A nanobody against an IrrE N-terminal-like domain protein

The target was an IrrE N-terminal-like domain-containing protein from Ligilactobacillus.

Target sequence: MDSRIKALLSEQQITLKYDELDCGGLYVDKLNWIIVDNRLNEHEQEKVILHELGHAAKQKGLSNLYNATPALHTKMEAEANQFMIREELENYRSEYDESELSPVKFLESFGLPLAFEPYVSKMLSELL

Starting nanobody, numbered sequentially along the chain: EVQLVESGGGLVQAGGSLRLSCVASGITLSDPIIAWYRQPPGNERDWVATIVNKLTGYADSVKGRFTVSRDNAKNTLYLQMNSLEPEDTATYYCWDSRNKIWGQGTLVTVSS

This is the structural model for those sequences.
């Protein structure tokens, strides 16, 4: 689990619990628990924990912590996408010669958002 | 129509036991937080117990004496109350956080 999420949990003194939970995640204010669906993968669980940390901070009136959780969520999503793009680009590059490499075709082949075209273009230029 | 109906309240001597029931209709009790609250005469509603799937939690004042459980086949939530004290006298409500509804309540009176 990302150390930044651990720090937020510690600041709010939240106890994490794991169980089957169809709604994915839940903050229980009377117990100061966050319950997370144990069927989700680690990345999805971290997103749920951040979401519930936001609810807990709002309910406790902790405006600085409430404002920090969406920013961290956005940053972690960008980091995960950039990592995945970098890993997949190595495979894509090894299958094609340089004249055939296309950022748009790459993103389409892997079902990735086209908004990442500038990043892919940069990575292809750095990897070549 | 969505309804929660509590039952099982009554008059009991201190040290006695009661089992409250909360029957849900028009909803399924499978995933939402369902909780017991109680309102002592002239006071605000206090949280008593919560059940989420297999996880249960209790207010300190009832821990070890009360047990919450559910029977999904009967769409029913239970509160087993043991070692009752006069301070447990209240109207007991079940609460469904998903639909944001209260039951009508069932009165428990514990005499010394």
């Amino acid at each position: 689990m990302d150390s930044r999420i651990k720090a937020l949990l510690s600041e709010q003194q939240i106890t994490l619990k794991y169980d089957e939970l169809d709604c994915g995640g839940l903050y229980v204010d009377k117990l100061n628990w966050i319950i997370v669906d144990n069927r989700l993968n680690e990345h999805e669980q971290e997103k749920v924990i951040l979401h519930e940390l936001g609810h807990a901070a709002k309910q406790k009136g902790l405006s600085n912590l409430y404002n920090a959780t969406p920013a961290l969520h956005t940053k972690m999503e960008a980091e995960a996408n950039q990592f995945m793009i970098r890993e997949e680009l190595e495979n894509y590059r090894s299958e094609y010669d340089e004249s055939e490499l296309s950022p748009v075709k790459f993103l389409e082949s892997f079902g990735l958002p086209l908004a990442f075209e500038p990043y892919v273009s940069k990575m292809l230029s750095e990897l070549l | 129509e969505v309804q929660l109906v509590e039952s099982g309240g009554g008059l009991v001597q201190a040290g006695g036991s009661l089992r409250l029931s909360c029957v849900a209709s028009g909803i399924t009790l499978s995933d939402p937080i369902i909780a017991w609250y109680r309102q002592p005469p002239g006071n605000e509603r206090d949280w008593v117990a919560t059940i989420v799937n297999k996880l249960t939690g209790y207010a300190d004042s009832v821990k070890g004496r009360f047990t919450v459980s559910r029977d999904n086949a009967k769409n029913t939530l239970y509160l087993q109350m043991n070692s009752l004290e006069p301070e447990d006298t209240a109207t007991y409500y079940c609460w469904d956080s998903r639909n944001k509804i209260w039951g009508q309540g069932t009165l428990v009176t514990v005499s010394s």

All structures were computed, and every effect on binding was judged from those predictions rather than measured.

The first step put leucine in place of Ile33, in the nanobody's CDR1, and the predicted consequence was essentially unchanged binding. Isoleucine had rested against the target's Leu26, and leucine kept that contact while also reaching Val28. Nearby, the nanobody's Asp31 lost its hydrogen bond to the backbone of target Cys23. Either aliphatic side chain seemed to suit this hydrophobic patch, and the starting design remained the parent.

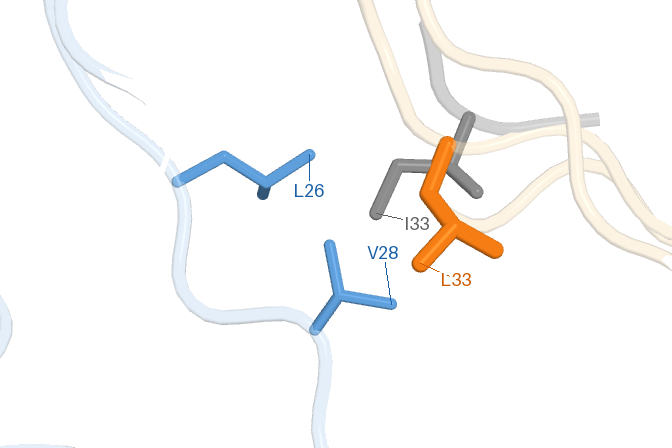
Leucine in place of Ile33 beside target Leu26 and Val28, with the old side chain gray, the new one orange and target residues blue. Dashes in these pictures mark polar contacts in a single prediction; the text follows the consensus of the predictions, so the two can differ.

Lysine in place of Asp31, together with isoleucine in place of Thr56 in CDR2, was worth a look: the pair improved predicted binding. Asp31 had hydrogen-bonded to the backbone of target Asp22 and Cys23, but held its negative charge close to the Asp22 carboxylate. Lysine gave up those bonds, formed a salt bridge with Asp22 and lay against Glu20, though it also approached the target's positive Arg39. Residue 56 only grazed target Trp33, before and after. Charge reversal beside an acidic loop was the likelier explanation, but the mutations were not separated. Both were carried forward in the new parent.

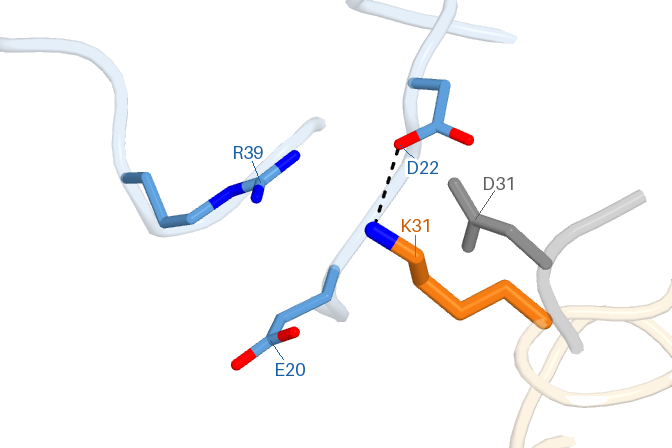
Lysine in place of Asp31 near target Glu20, Asp22 and Arg39, with the old binder laid onto the new pose.

For threonine in place of Val52 and glutamate in place of Lys54, both in CDR2, predicted binding was much weaker. Valine had sat on the target's Leu26 and Ile35, whereas threonine hydrogen-bonded to Asp19 and touched Leu21. Glutamate kept the backbone hydrogen bond from position 54 to Asp19, but brought another acid to an acidic surface. Despite some new contacts elsewhere, the nanobody's Lys31 lost its salt bridge and Asn53 lost its side-chain hold on Asp19. Either mutation could have caused this rearrangement.

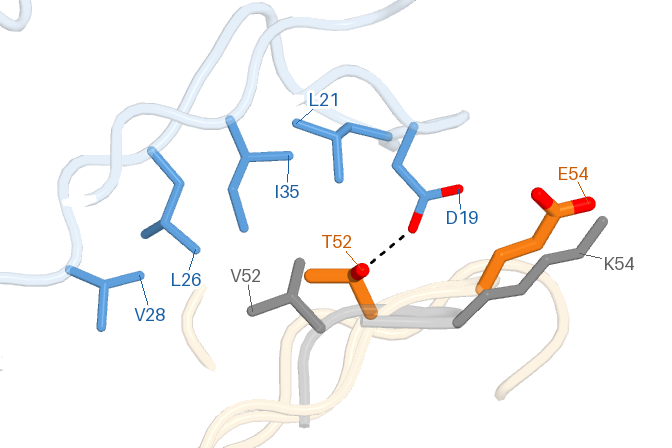
Threonine in place of Val52 and glutamate in place of Lys54, with target Asp19, Leu21, Leu26, Val28 and Ile35.

The next step put tyrosine in place of Lys31 and isoleucine in place of Leu55, with weaker binding as the computed consequence. Tyrosine lay along target Glu20, Leu21 and Asp22 but could not form lysine's salt bridge, and the nanobody's Arg98 paired with Asp22 instead. Isoleucine kept leucine's contacts with target Lys17 and Ile35 and also touched Asp19 and Trp33. The cost could have come from the lost charge, the altered branching at 55, or both.

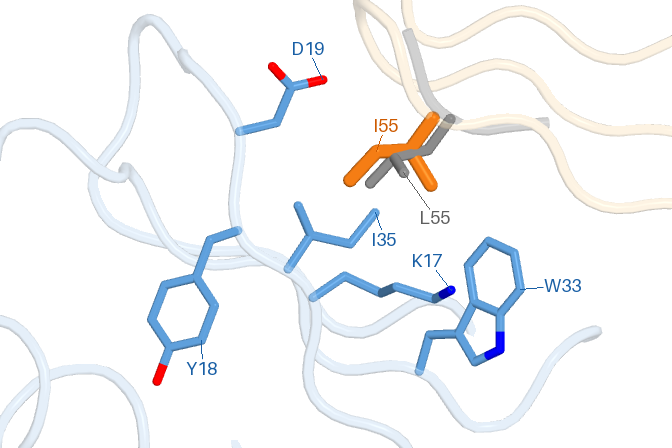
Isoleucine in place of Leu55, with target Lys17, Asp19, Trp33 and Ile35.

Glutamine in place of Lys54, again with isoleucine in place of Leu55, deserved attention because it impaired predicted binding. Glutamine preserved the backbone bond to target Asp19, and isoleucine made the same broader contacts as before, so the contacts showed no obvious loss. Isoleucine was common to this step and the previous one, which cast suspicion on it without isolating its effect.

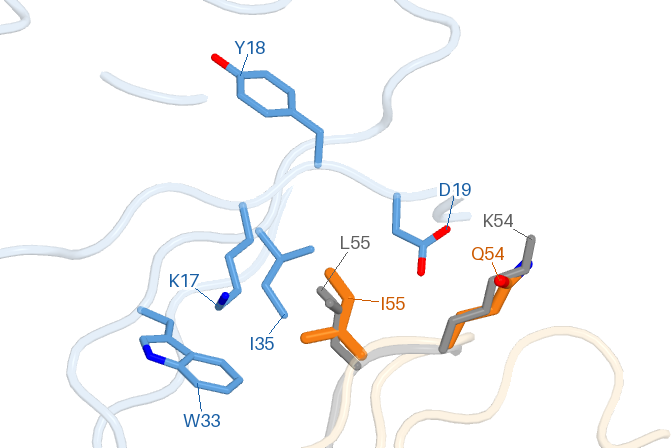
Isoleucine in place of Leu55 and glutamine in place of Lys54, with target Lys17, Asp19, Trp33 and Ile35.

With histidine in place of Asn53, in CDR2, modelled binding was far weaker. Asparagine had both lain against target Asp19 and hydrogen-bonded to it. Histidine touched Asp19 and Glu20 and bonded to the Glu20 backbone, but the hydrogen bond to Asp19 was gone. The ring probably could not place a donor where the small amide had.

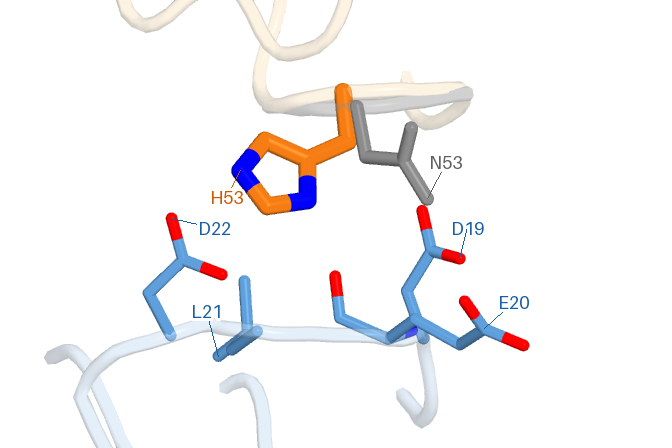
Histidine in place of Asn53, with target Asp19, Glu20, Leu21 and Asp22.

Serine in place of Lys54 had the predicted consequence of strengthening binding. Lysine had engaged target Asp19 only through its backbone, with no salt bridge. Serine kept that interaction and added a hydrogen bond from its side chain. A short hydroxyl can sit beside its own backbone amide and share an acceptor with it, which plausibly explained the gain. This design became the parent.

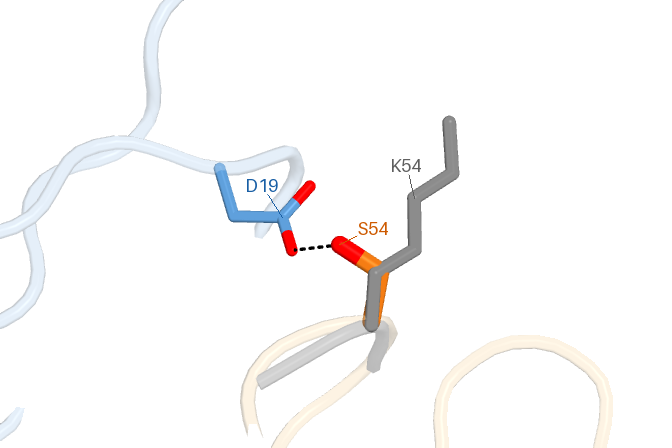
Serine in place of Lys54, with target Asp19.

Phenylalanine in place of Val52, combined with histidine in place of Asn53, merited a look because it severely impaired predicted binding. The nanobody could no longer be placed reliably on the target, so its new contacts could not be read. Histidine had already been costly alone, leaving it unclear whether an aromatic ring also crowded valine's site on target Leu26 and Ile35.

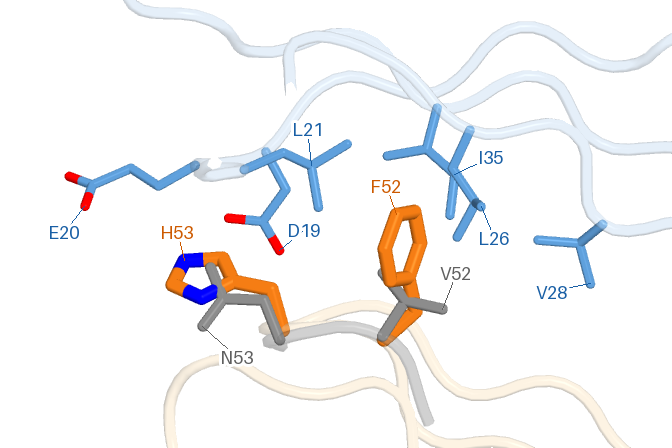
Phenylalanine in place of Val52 and histidine in place of Asn53, laid onto the parent's pose near target Asp19, Glu20, Leu26 and Ile35.

For phenylalanine in place of Ser54, computed binding was weaker. The backbone bond to target Asp19 survived, but the hydroxyl's bond disappeared and the ring found nothing to replace it. This supported the idea that serine's advantage lay in its side-chain hydrogen bond.

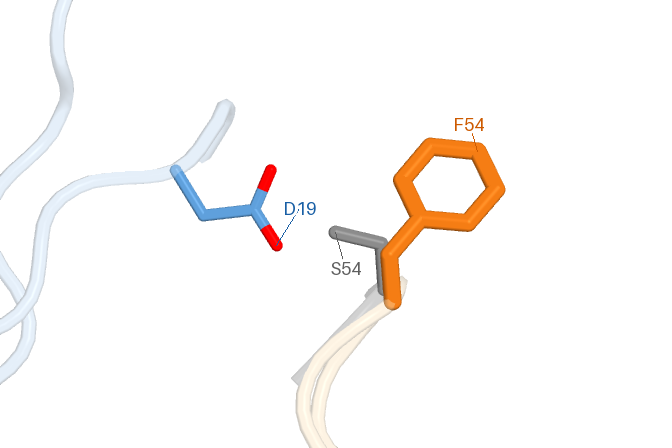
Phenylalanine in place of Ser54, with target Asp19.

Putting arginine in place of Asn53 led to a large predicted loss of binding. Arginine kept the hydrogen bond to the backbone of target Glu20 and formed a salt bridge with its side chain, while the nanobody's Lys31 no longer sat close to target Arg39. Both changes looked favorable, but asparagine's packing and hydrogen bond with Asp19 were lost. As with histidine, contact with Glu20 apparently could not compensate.

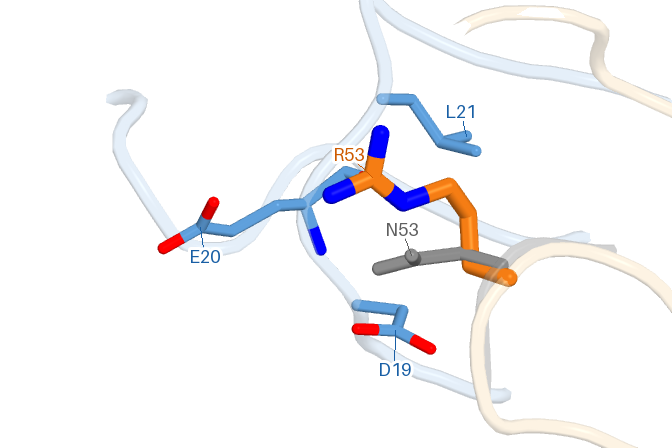
Arginine in place of Asn53, with target Asp19, Glu20 and Leu21.

Arginine in place of Thr50, in CDR2, was of interest because it greatly impaired modelled binding. Threonine had just brushed target Val28 and Leu31, and arginine made similarly faint contact with these and Leu26. The nanobody's Ile33 came off Leu26, although its Lys100 gained contact with target Asn67. A long charged side chain, with no acidic partner on this hydrophobic patch, probably disturbed the neighboring packing.

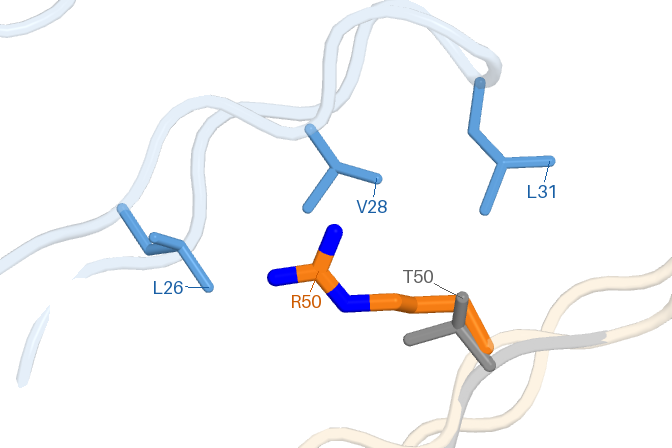
Arginine in place of Thr50 near target Leu26, Val28 and Leu31, with the old binder laid onto the new pose.

For lysine in place of Asn53 and arginine in place of Leu55, predicted binding was far weaker, and no dependable arrangement of the complex emerged. The mutations removed both the amide that bonded to target Asp19 and the leucine that lay across Lys17, Asp19 and Ile35. Arginine beside Lys17 might also have been repelled, but the blame could not be divided.

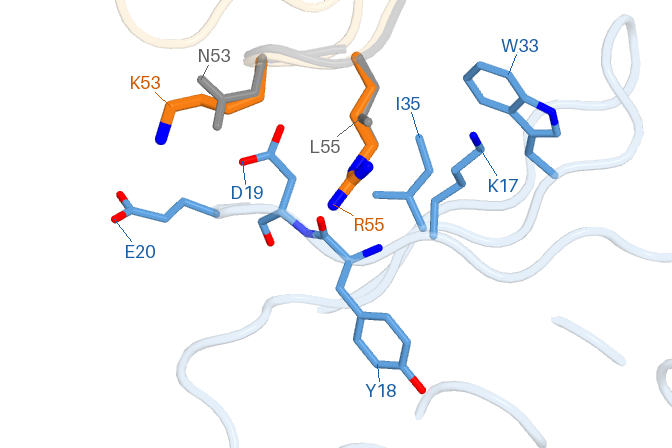
Arginine in place of Leu55 and lysine in place of Asn53, laid onto the parent's pose near target Lys17, Asp19, Glu20 and Ile35.

Serine in place of Ile56 and alanine in place of Gly57 together brought a large drop in predicted binding, again without a trustworthy pose. In the parent, Ile56 had only skimmed target Trp33, and Gly57 had skimmed Leu31 and Trp33, so the contacts did not explain the size of the effect. Glycine may have supplied needed room or backbone freedom, though neither mutation was tried alone.

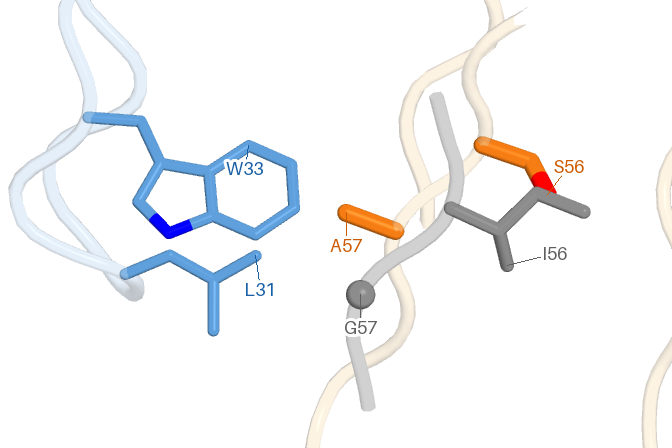
Alanine in place of Gly57 and serine in place of Ile56, with target Leu31 and Trp33.

Glycine in place of Asn53 was worth examining because it impaired predicted binding, though less severely than histidine or arginine had. It hardly reached target Asp19 and lost the hydrogen bonds to Asp19 and the Glu20 backbone. Elsewhere, the nanobody's Lys31 settled against Glu20, its Trp95 touched Asn67, and its Arg98 formed a salt bridge with Asp22. Those gains, or the absence of a bulky replacement, may have softened the loss.

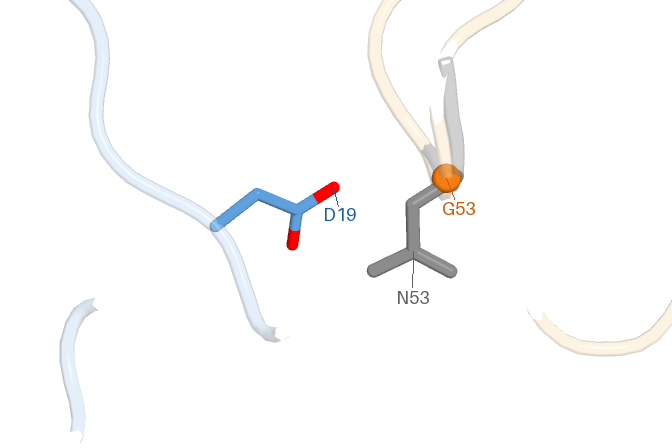
Glycine in place of Asn53 beside target Asp19, with the old binder laid onto the new pose.

With tryptophan in place of Val52 and arginine in place of Asn53, computed binding was much weaker, and the nanobody's position was too uncertain to interpret. Valine's fit on target Leu26 and Ile35 and asparagine's bond to Asp19 had been given up together. Since arginine alone had caused a large loss, this step said little about tryptophan itself.

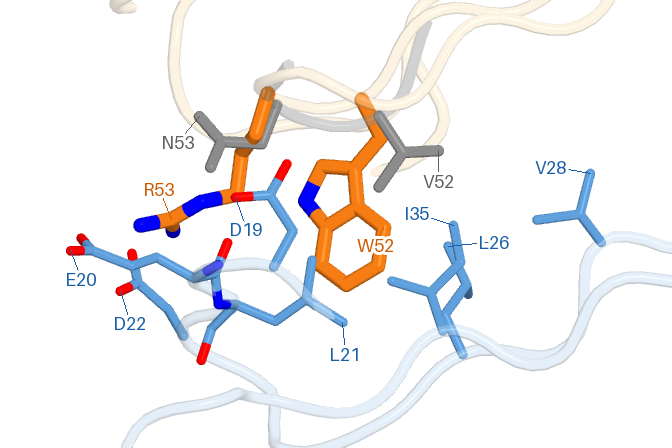
Tryptophan in place of Val52 and arginine in place of Asn53, laid onto the parent's pose near target Asp19, Glu20, Leu26 and Ile35.

The predicted consequence of valine in place of Leu55 was greatly weakened binding. Valine retained contact with target Lys17, Asp19 and Ile35 and added Trp33, so the identity of its partners did not account for the result. Like isoleucine, valine branches at the beta carbon, and such side chains may have fitted this surface or the CDR2 turn less well than leucine.

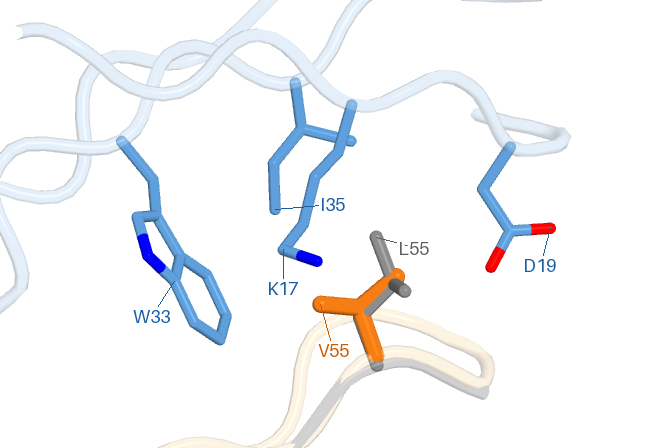
Valine in place of Leu55 near target Lys17, Asp19, Trp33 and Ile35, with the old binder laid onto the new pose.

The best design overall carried lysine in place of Asp31, serine in place of Lys54 and isoleucine in place of Thr56. Its predicted binding was far better than that of the starting nanobody, although the modelled interface was only moderately confident.

Final sequence: EVQLVESGGGLVQAGGSLRLSCVASGITLSKPIIAWYRQPPGNERDWVATIVNSLIGYADSVKGRFTVSRDNAKNTLYLQMNSLEPEDTATYYCWDSRNKIWGQGTLVTVSS

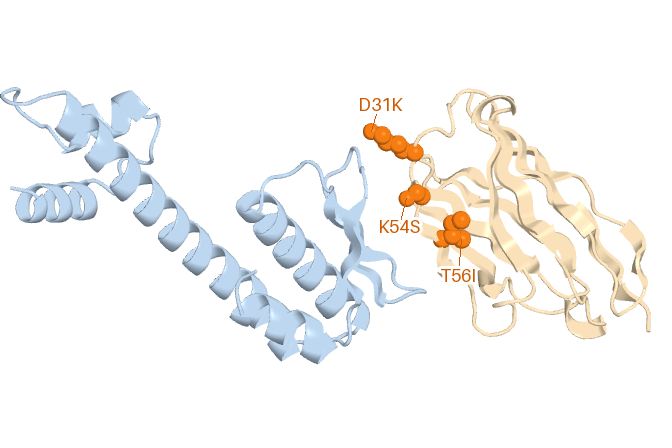
The whole final complex, with the target pale blue, the binder pale orange and the side chains that differ from the start as orange spheres.

The predictions favored a binder that held the target's Asp19 with short, neutral hydrogen-bond donors, namely asparagine at nanobody position 53 and serine at 54. They also favored lysine at 31, which in the final model formed salt bridges with target Glu20 and Asp22, although its benefit was never separated from that of Ile56. The hydrophobic part of the interface suited modest aliphatic side chains: isoleucine or leucine at 33 on target Leu26, valine at 52 on Leu26 and Ile35, and leucine at 55 across Lys17, Asp19 and Ile35. The framework's Trp47, never varied, lay on target Lys30 and Leu31.

The predictions argued against replacing Asn53, even to gain a salt bridge, and against arginine at 50, phenylalanine at 54 and beta-branched residues at 55. Changes to Val52, Ile56 and Gly57 were also best approached cautiously, though that evidence came only from paired mutations. Touching more target residues was a poor guide to predicted binding, and keeping the hydrogen bonds around Asp19 appeared to matter more.